The target was a TPR repeats containing protein from Verrucomicrobiota.

Target sequence: MESKMEFYELGNEALAVGELEKARFYYEKSVECDPSYFEGWQALAMAYYKLGEYEKAVNANKKAIELRPNDSMVWTSLSLAYIRMGNKIEAEKASLRARILSWKNKS

Starting nanobody (VHH), numbered sequentially along the chain: QVQLQESGGGLVQPGGSLRLSCAASGFTSDVYVMSWVRQAPGEGREWVSGIAGRSGVTDYADSVKGRFTIARDNVKNTLYLLMDSLKSDDTAVYYCAKTEITDDENGPPFIESWGQGTQVTVSS

Here is the predicted structure of the unmutated complex.
Amino acid sequence: MESKMEFYELGNEALAVGELEKARFYYEKSVECDPSYFEGWQALAMAYYKLGEYEKAVNANKKAIELRPNDSMVWTSLSLAYIRMGNKIEAEKASLRARILSWKNKS
Amino acid sequence: QVQLQESGGGLVQPGGSLRLSCAASGFTSDVYVMSWVRQAPGEGREWVSGIAGRSGVTDYADSVKGRFTIARDNVKNTLYLLMDSLKSDDTAVYYCAKTEITDDENGPPFIESWGQGTQVTVSS
Repeated sequence: MESKMEFYELGNEALAVGELEKARFYYEKSVECDPSYFEGWQALAMAYYKLGEYEKAVNANKKAIELRPNDSMVWTSLSLAYIRMGNKIEAEKASLRARILSWKNKS
Repeated sequence: QVQLQESGGGLVQPGGSLRLSCAASGFTSDVYVMSWVRQAPGEGREWVSGIAGRSGVTDYADSVKGRFTIARDNVKNTLYLLMDSLKSDDTAVYYCAKTEITDDENGPPFIESWGQGTQVTVSS
């Protein structure tokens, strides 16, 4: 198992027992090991969101989008982070993209 | 509670034009997206176009780009789809949808409302 995946799994374990700060720490290590690891960025964005670190959640979601721009779930996550920051315009733009992608993926 | 009512469908020849309308009423969220979605006979639903509520940013399915225009009248709370250069492949029931973005941790991230649809038939 590669180091990025080991840290990702440690983050998942911490999350399962409600240790959000520890989960965030491990997910940060995961993406430090491999900045192209989509699952690591997606999990890190979720951890930041749950911790109320919404600007960091936005940045992590943007990294995940760079890696998989056609994944509707990461656009949804970006929209939610923008809502919590009060950035309604950017939230709507991300939500529009998420809806377009969810319909294309149902083809 | 949002209610959506489409109108403006009808029978038109290839190359023709139509304007669909979607009147919205009821409680309206501050943050939302509105869309047109169509369903041809025997087919699944196909997203056609959407518009962000506050910014007015629009997007279109490749199949309608350059022919269809989505627009919104905020005073009338009405969504439009201007359809030009219509083709037989555009024959479908056209639905208006409103997707409201929420931050309610006890509910879904989206609440989506649909109209009843309006028939567009393109026939020579």

All structures and binding effects described here were model predictions, and experiments might show something different.

The first design carried G50F in CDR2 of the binder and was predicted to destabilize the complex. G50 had only grazed target L96, and with phenylalanine there the binder could no longer be placed reliably on the target. The site may have lacked room for an aromatic ring. The starting nanobody remained the working design.

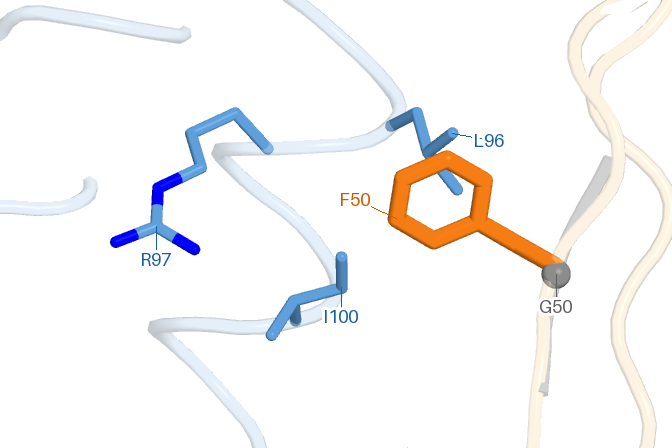
G50F laid onto the earlier pose, with the old residue in gray, the new side chain in orange and target L96, R97 and I100 in blue. Here and below, any dashes link polar atoms that lie close in one sampled model; the description keeps to bonds found in a majority of the models.

T99R, in CDR3, gave a poorer predicted binder and was not kept. The binder's threonine had rested against target R99, whereas the arginine variant had no dependable binding position. A long, positively charged side chain facing another arginine could have brought both crowding and repulsion.

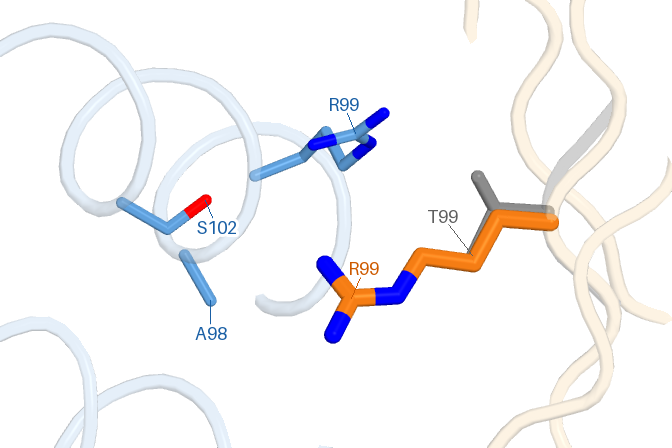
Binder T99R with target A98, R99 and S102.

The CDR3 replacement I101K was predicted to destabilize the complex severely. Binder I101 had packed against target I83 and S95, and no trustworthy arrangement emerged with lysine. Burying a charge against the nonpolar I83 was a likely cost, and the isoleucine was retained.

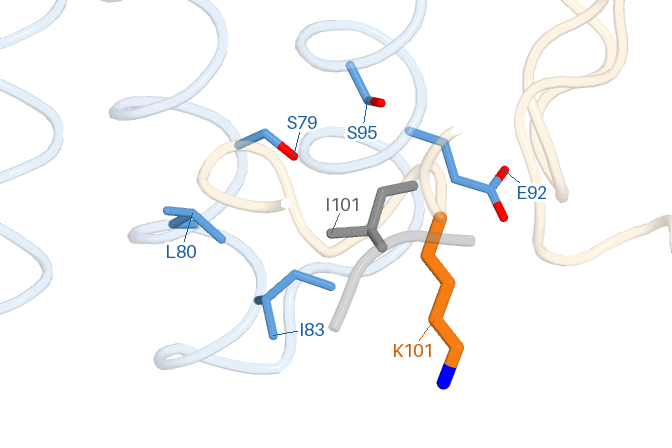
I101K overlaid on the earlier pose, among target S79, L80, I83, E92 and S95.

With I51Y in CDR2, predicted binding was about the same. The isoleucine had made only marginal contact with target L96, and the tyrosine formed no consistent contact at all. This side chain appeared to contribute little to the interface, and the working design was left as it was.

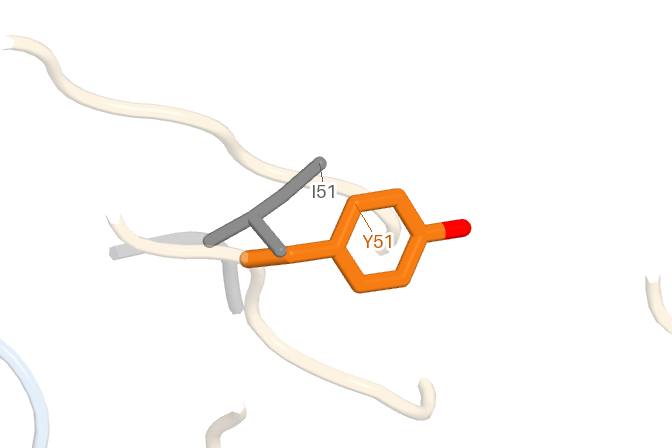
I51Y, with no target residue near enough to be drawn.

The double replacement V57Y/I101M also made no appreciable difference to predicted binding. In CDR2, Y57 kept the valine's contact with target K93 and extended to L96. In CDR3, M101 lay against target I83 and S95, as isoleucine had. Set beside the lysine result, this suggested that position 101 accepted another nonpolar side chain, although opposing effects of the two replacements could not be excluded. Neither was carried forward.

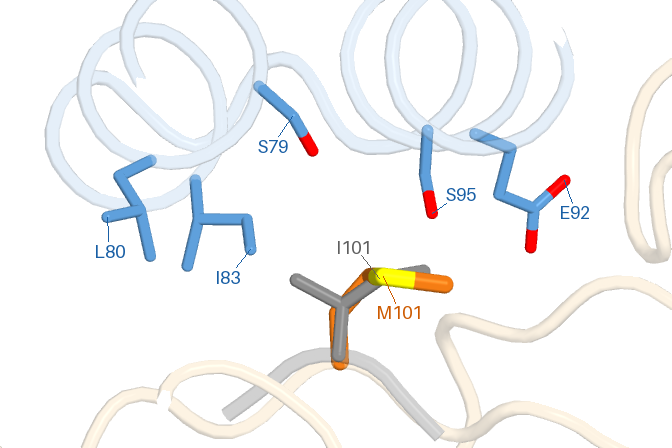
I101M with target S79, L80, I83, E92 and S95.

V33L, in CDR1, left the predicted stability of the complex essentially unchanged and was not adopted. Leucine preserved the valine's packing against target S95 and L96 and also reached R99, but binder T99 lost its own contact with that arginine. The longer side chain seemed to have traded one contact for another.

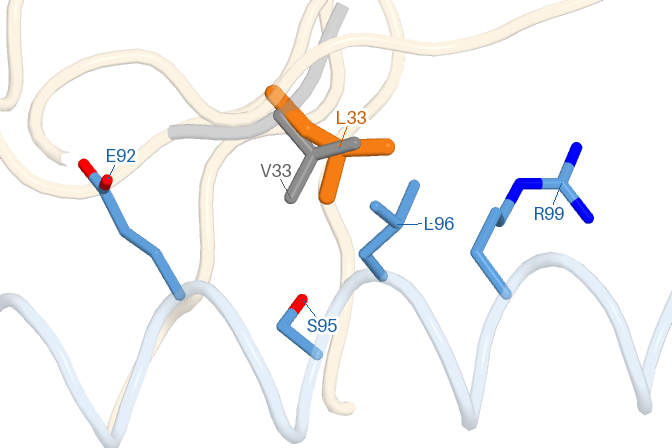
V33L beside target E92, S95, L96 and R99.

G53N, in CDR2, was predicted to stabilize the complex and entered the working design. Both glycine and asparagine made a backbone hydrogen bond to target E92, while elsewhere binder V57 lost its contact with target K93. These contacts did not explain the gain. An effect on the shape of the loop was possible, since asparagine is less flexible than glycine yet tolerates some of the same backbone angles.

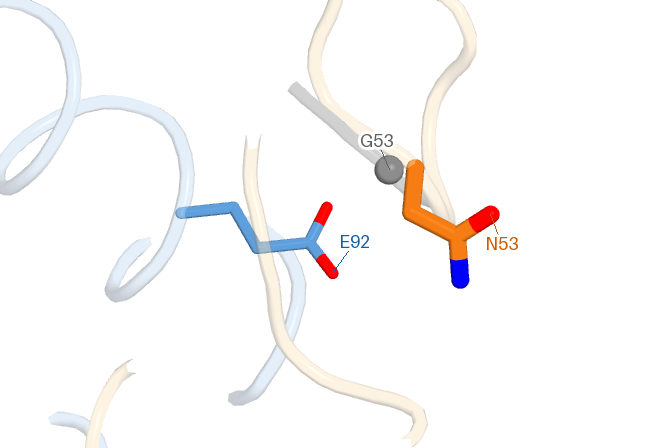
G53N and target E92.

Combining A52F in CDR2 with F110I in CDR3 produced a better predicted binder. A52 had by then only brushed target E92, whereas F52 packed against E92, K93 and L96. An aromatic ring can cover both a leucine and the aliphatic stems of charged residues, which probably suited this surface. Binder I110 kept the contacts with target T76 and R99 but gave up those with S95 and A98. Elsewhere, binder W47 gained contact with target L96, and binder E112 formed a hydrogen bond to target W103. This comparison alone could not apportion the benefit, and both replacements were carried forward.

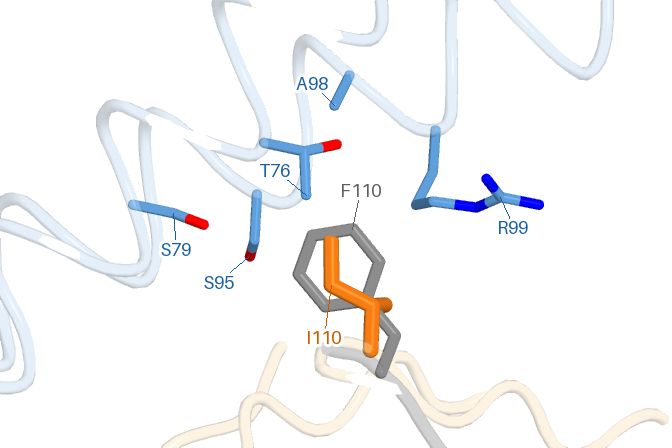
F110I with target T76, S79, S95, A98 and R99.

R54Y/T99E was predicted to destabilize the complex and was set aside. Tyrosine at binder position 54 removed a positive charge near target K88 and retained the packing against K88 and I89. It also kept the backbone hydrogen bond to target E92, though it no longer packed against that residue. Binder E99 stayed against target R99 and added packing and a hydrogen bond with S95, while binder S55 gained a backbone hydrogen bond to target E92. The new polar contacts may not have repaid the cost of partly burying a glutamate, but neither replacement was tested alone.

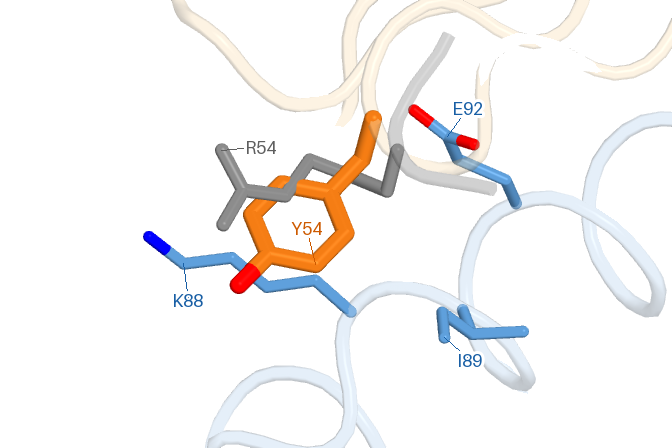
R54Y next to target K88, I89 and E92.

The CDR3 pair I110Q/E112Y yielded a far poorer predicted binder. In the working design, I110 had packed against target T76 and R99, while E112 had formed a salt bridge with target R99 and both touched and hydrogen-bonded to target W103. The variant had no well-defined placement. Loss of nonpolar packing, loss of the charge pair, or both could have been responsible, and the replacements were discarded.

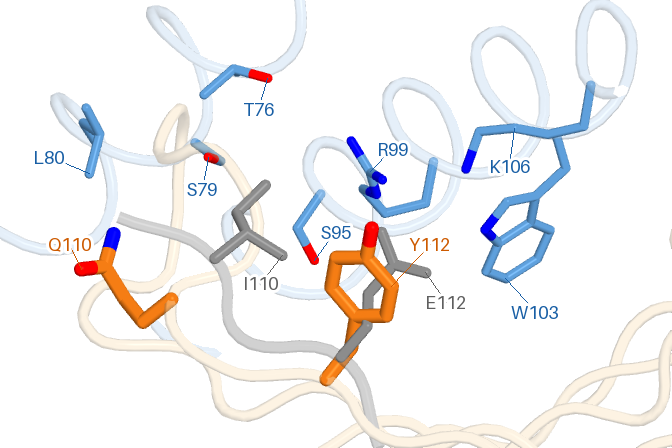
I110Q/E112Y superimposed on the earlier pose, with target residues including T76, S95, R99 and W103.

A large predicted destabilization also followed R54Q/E112A, which was not kept. Binder R54 had lain against target K88, I89 and E92, and what glutamine did there was unknown because the modelled complex was unreliable. Alanine at binder position 112 could supply neither the salt bridge to target R99 nor a side-chain hydrogen bond to W103. The removal of E112 in both this design and the preceding one pointed to its importance without isolating it.

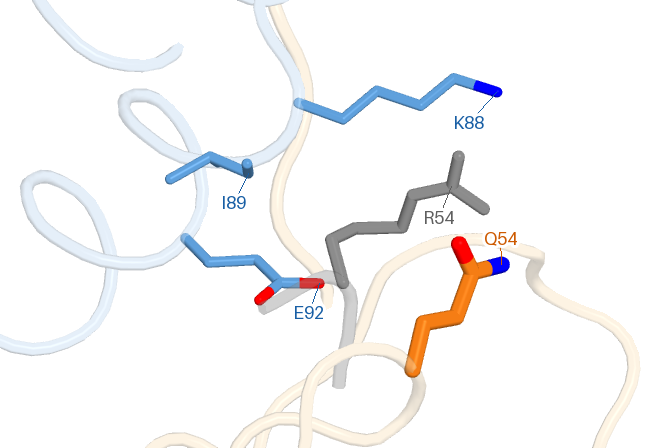
R54Q laid onto the earlier pose, near target K88, I89 and E92.

I110F, which restored the original CDR3 residue, was predicted to stabilize the complex and became part of the working design. Where isoleucine had reached only target T76 and R99, phenylalanine also contacted S79, S95 and A98. The broad ring apparently filled the space between these helical residues more completely. The new working design differed from the earlier G53N design only by A52F, so the gain over that design could now be assigned to F52.

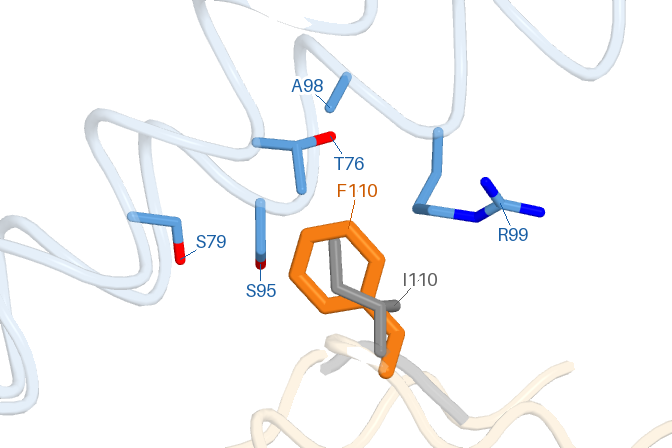
I110F among target T76, S79, S95, A98 and R99.

S35D, in CDR1, made the nanobody a much poorer predicted binder. The serine had sat just within reach of target L96 and W103, and the aspartate variant found no convincing binding position. A carboxylate next to these hydrophobic residues would probably have shed water without adequate compensation. Serine was retained.

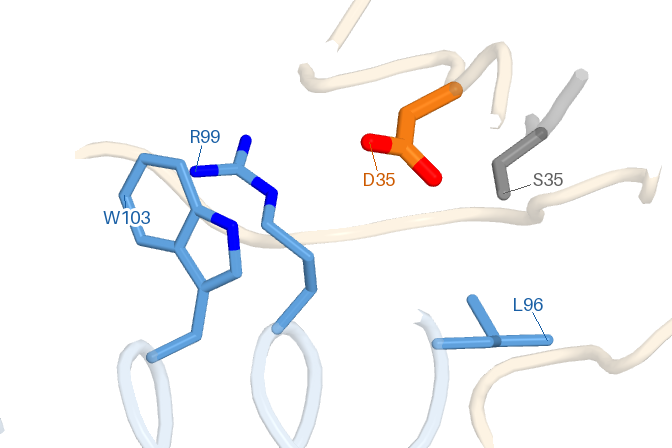
S35D with target L96, R99 and W103.

The CDR2 replacement R54N gave a better predicted binder and was carried forward. Arginine had placed its positive charge close to target K88. Asparagine removed that charge and lost the contact with target I89, but kept the packing against K88 and E92 and the backbone hydrogen bond to E92, to which it added a further hydrogen bond. Binder R45 also gained a hydrogen bond between its backbone and that of target W103. Relief of repulsion and better bonding to E92 plausibly acted together. Tyrosine and glutamine had removed the charge too, but their accompanying replacements obscured any benefit.

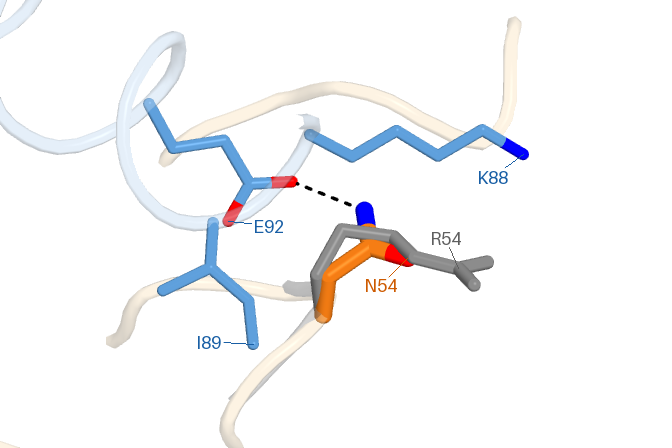
R54N beside target K88, I89 and E92.

P109Y, in CDR3, was predicted to be roughly neutral. Proline had packed against target T76 and L80, whereas tyrosine held no persistent contact. The surrounding interface shifted: binder T99, I101 and D103 picked up contacts with target W103, A91 and I83, respectively. Meanwhile, binder I101 lost target E92, binder F110 lost target A98, and the salt bridge from binder E105 to target R84 disappeared. Gains and losses seemed to cancel, and proline stayed in the working design.

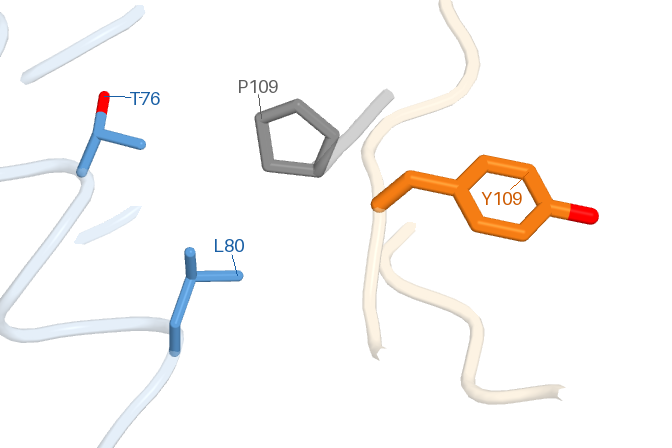
P109Y with target T76 and L80.

T99F was predicted to destabilize the complex and was not adopted. Threonine had contacted only target R99, while phenylalanine reached L96 and W103 as well. Binder I101 gained packing against target A91, and binder E112 against target R99. However, target W103 lost its backbone hydrogen bond with binder R45 and both its hydrogen bond and its packing with binder E112. The ring may have disturbed more valuable interactions than it added. Together with the arginine and glutamate designs, this suggested limited room at binder position 99.

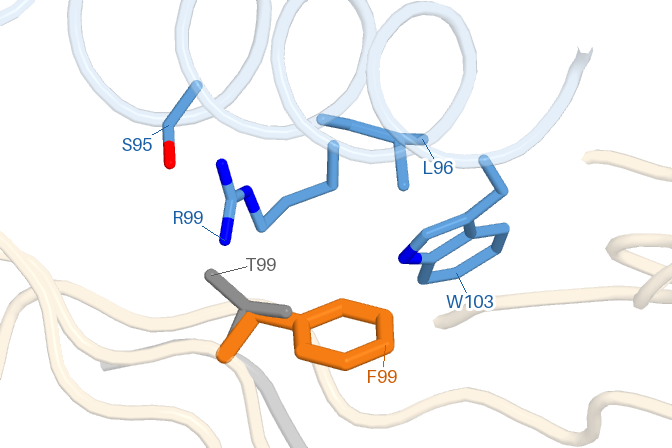
Binder T99F with target S95, L96, R99 and W103.

With S55G in CDR2, the design was a far poorer predicted binder, and the serine was kept. S55 had rested against target I89, and the glycine variant could not be positioned with any certainty. So small a contact did not readily account for so large an effect. Glycine may have loosened the loop that presented binder residues 52 to 54 to target E92.

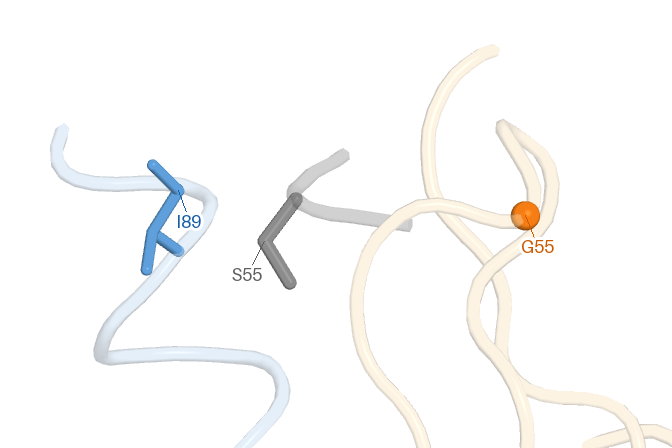
S55G overlaid on the earlier pose, next to target I89.

D103S, in CDR3, left predicted binding about where it had been. The aspartate had made only glancing contact with target I83 and R84, and the serine formed a backbone hydrogen bond to R84. That bond, probably at the exposed edge of the interface, brought no clear advantage, and the replacement was not retained.

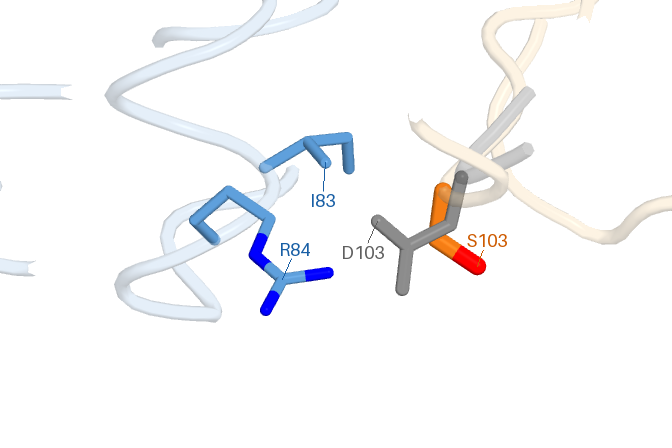
D103S near target I83 and R84.

The best design overall carried A52F/G53N/R54N, all in CDR2. It was a far better predicted binder than the starting nanobody, and its interface was modelled with confidence.

Final sequence: QVQLQESGGGLVQPGGSLRLSCAASGFTSDVYVMSWVRQAPGEGREWVSGIFNNSGVTDYADSVKGRFTIARDNVKNTLYLLMDSLKSDDTAVYYCAKTEITDDENGPPFIESWGQGTQVTVSS

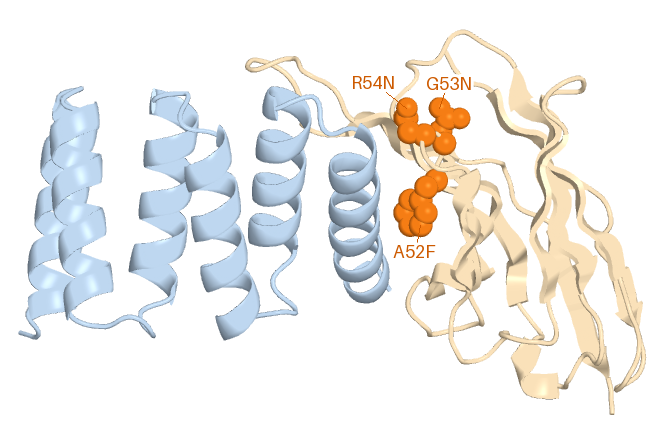
The whole final complex, with the target in pale blue, the binder in pale orange and the side chains of A52F/G53N/R54N as orange spheres.

Taken together, the predictions favored a binder that combined hydrogen bonds around target E92 with nonpolar packing along the adjoining helical surface. Binder Y32, N53 and N54 made backbone hydrogen bonds to E92, and asparagine was preferred to arginine at position 54, beside target K88. Phenylalanine was favored at binder position 52, over target E92, K93 and L96, and at position 110, between target T76 and R99. Position 101 suited a nonpolar side chain against target I83. Framework residues V37, R45, W47 and W114 surrounded target W103, although they were never varied. Binder D30, E105 and E112 paired with target K88, R84 and R99, respectively, with the case for keeping an acid at 112 resting on double replacements.

The predictions disfavored bulky side chains at binder positions 50 and 99, aspartate at 35, lysine at 101 and glycine at 55. Added contacts offered no expected gain when they came at the expense of existing ones, so the preferred binder kept G50, S35 and T99 small and left the interactions around target R99 and W103 intact.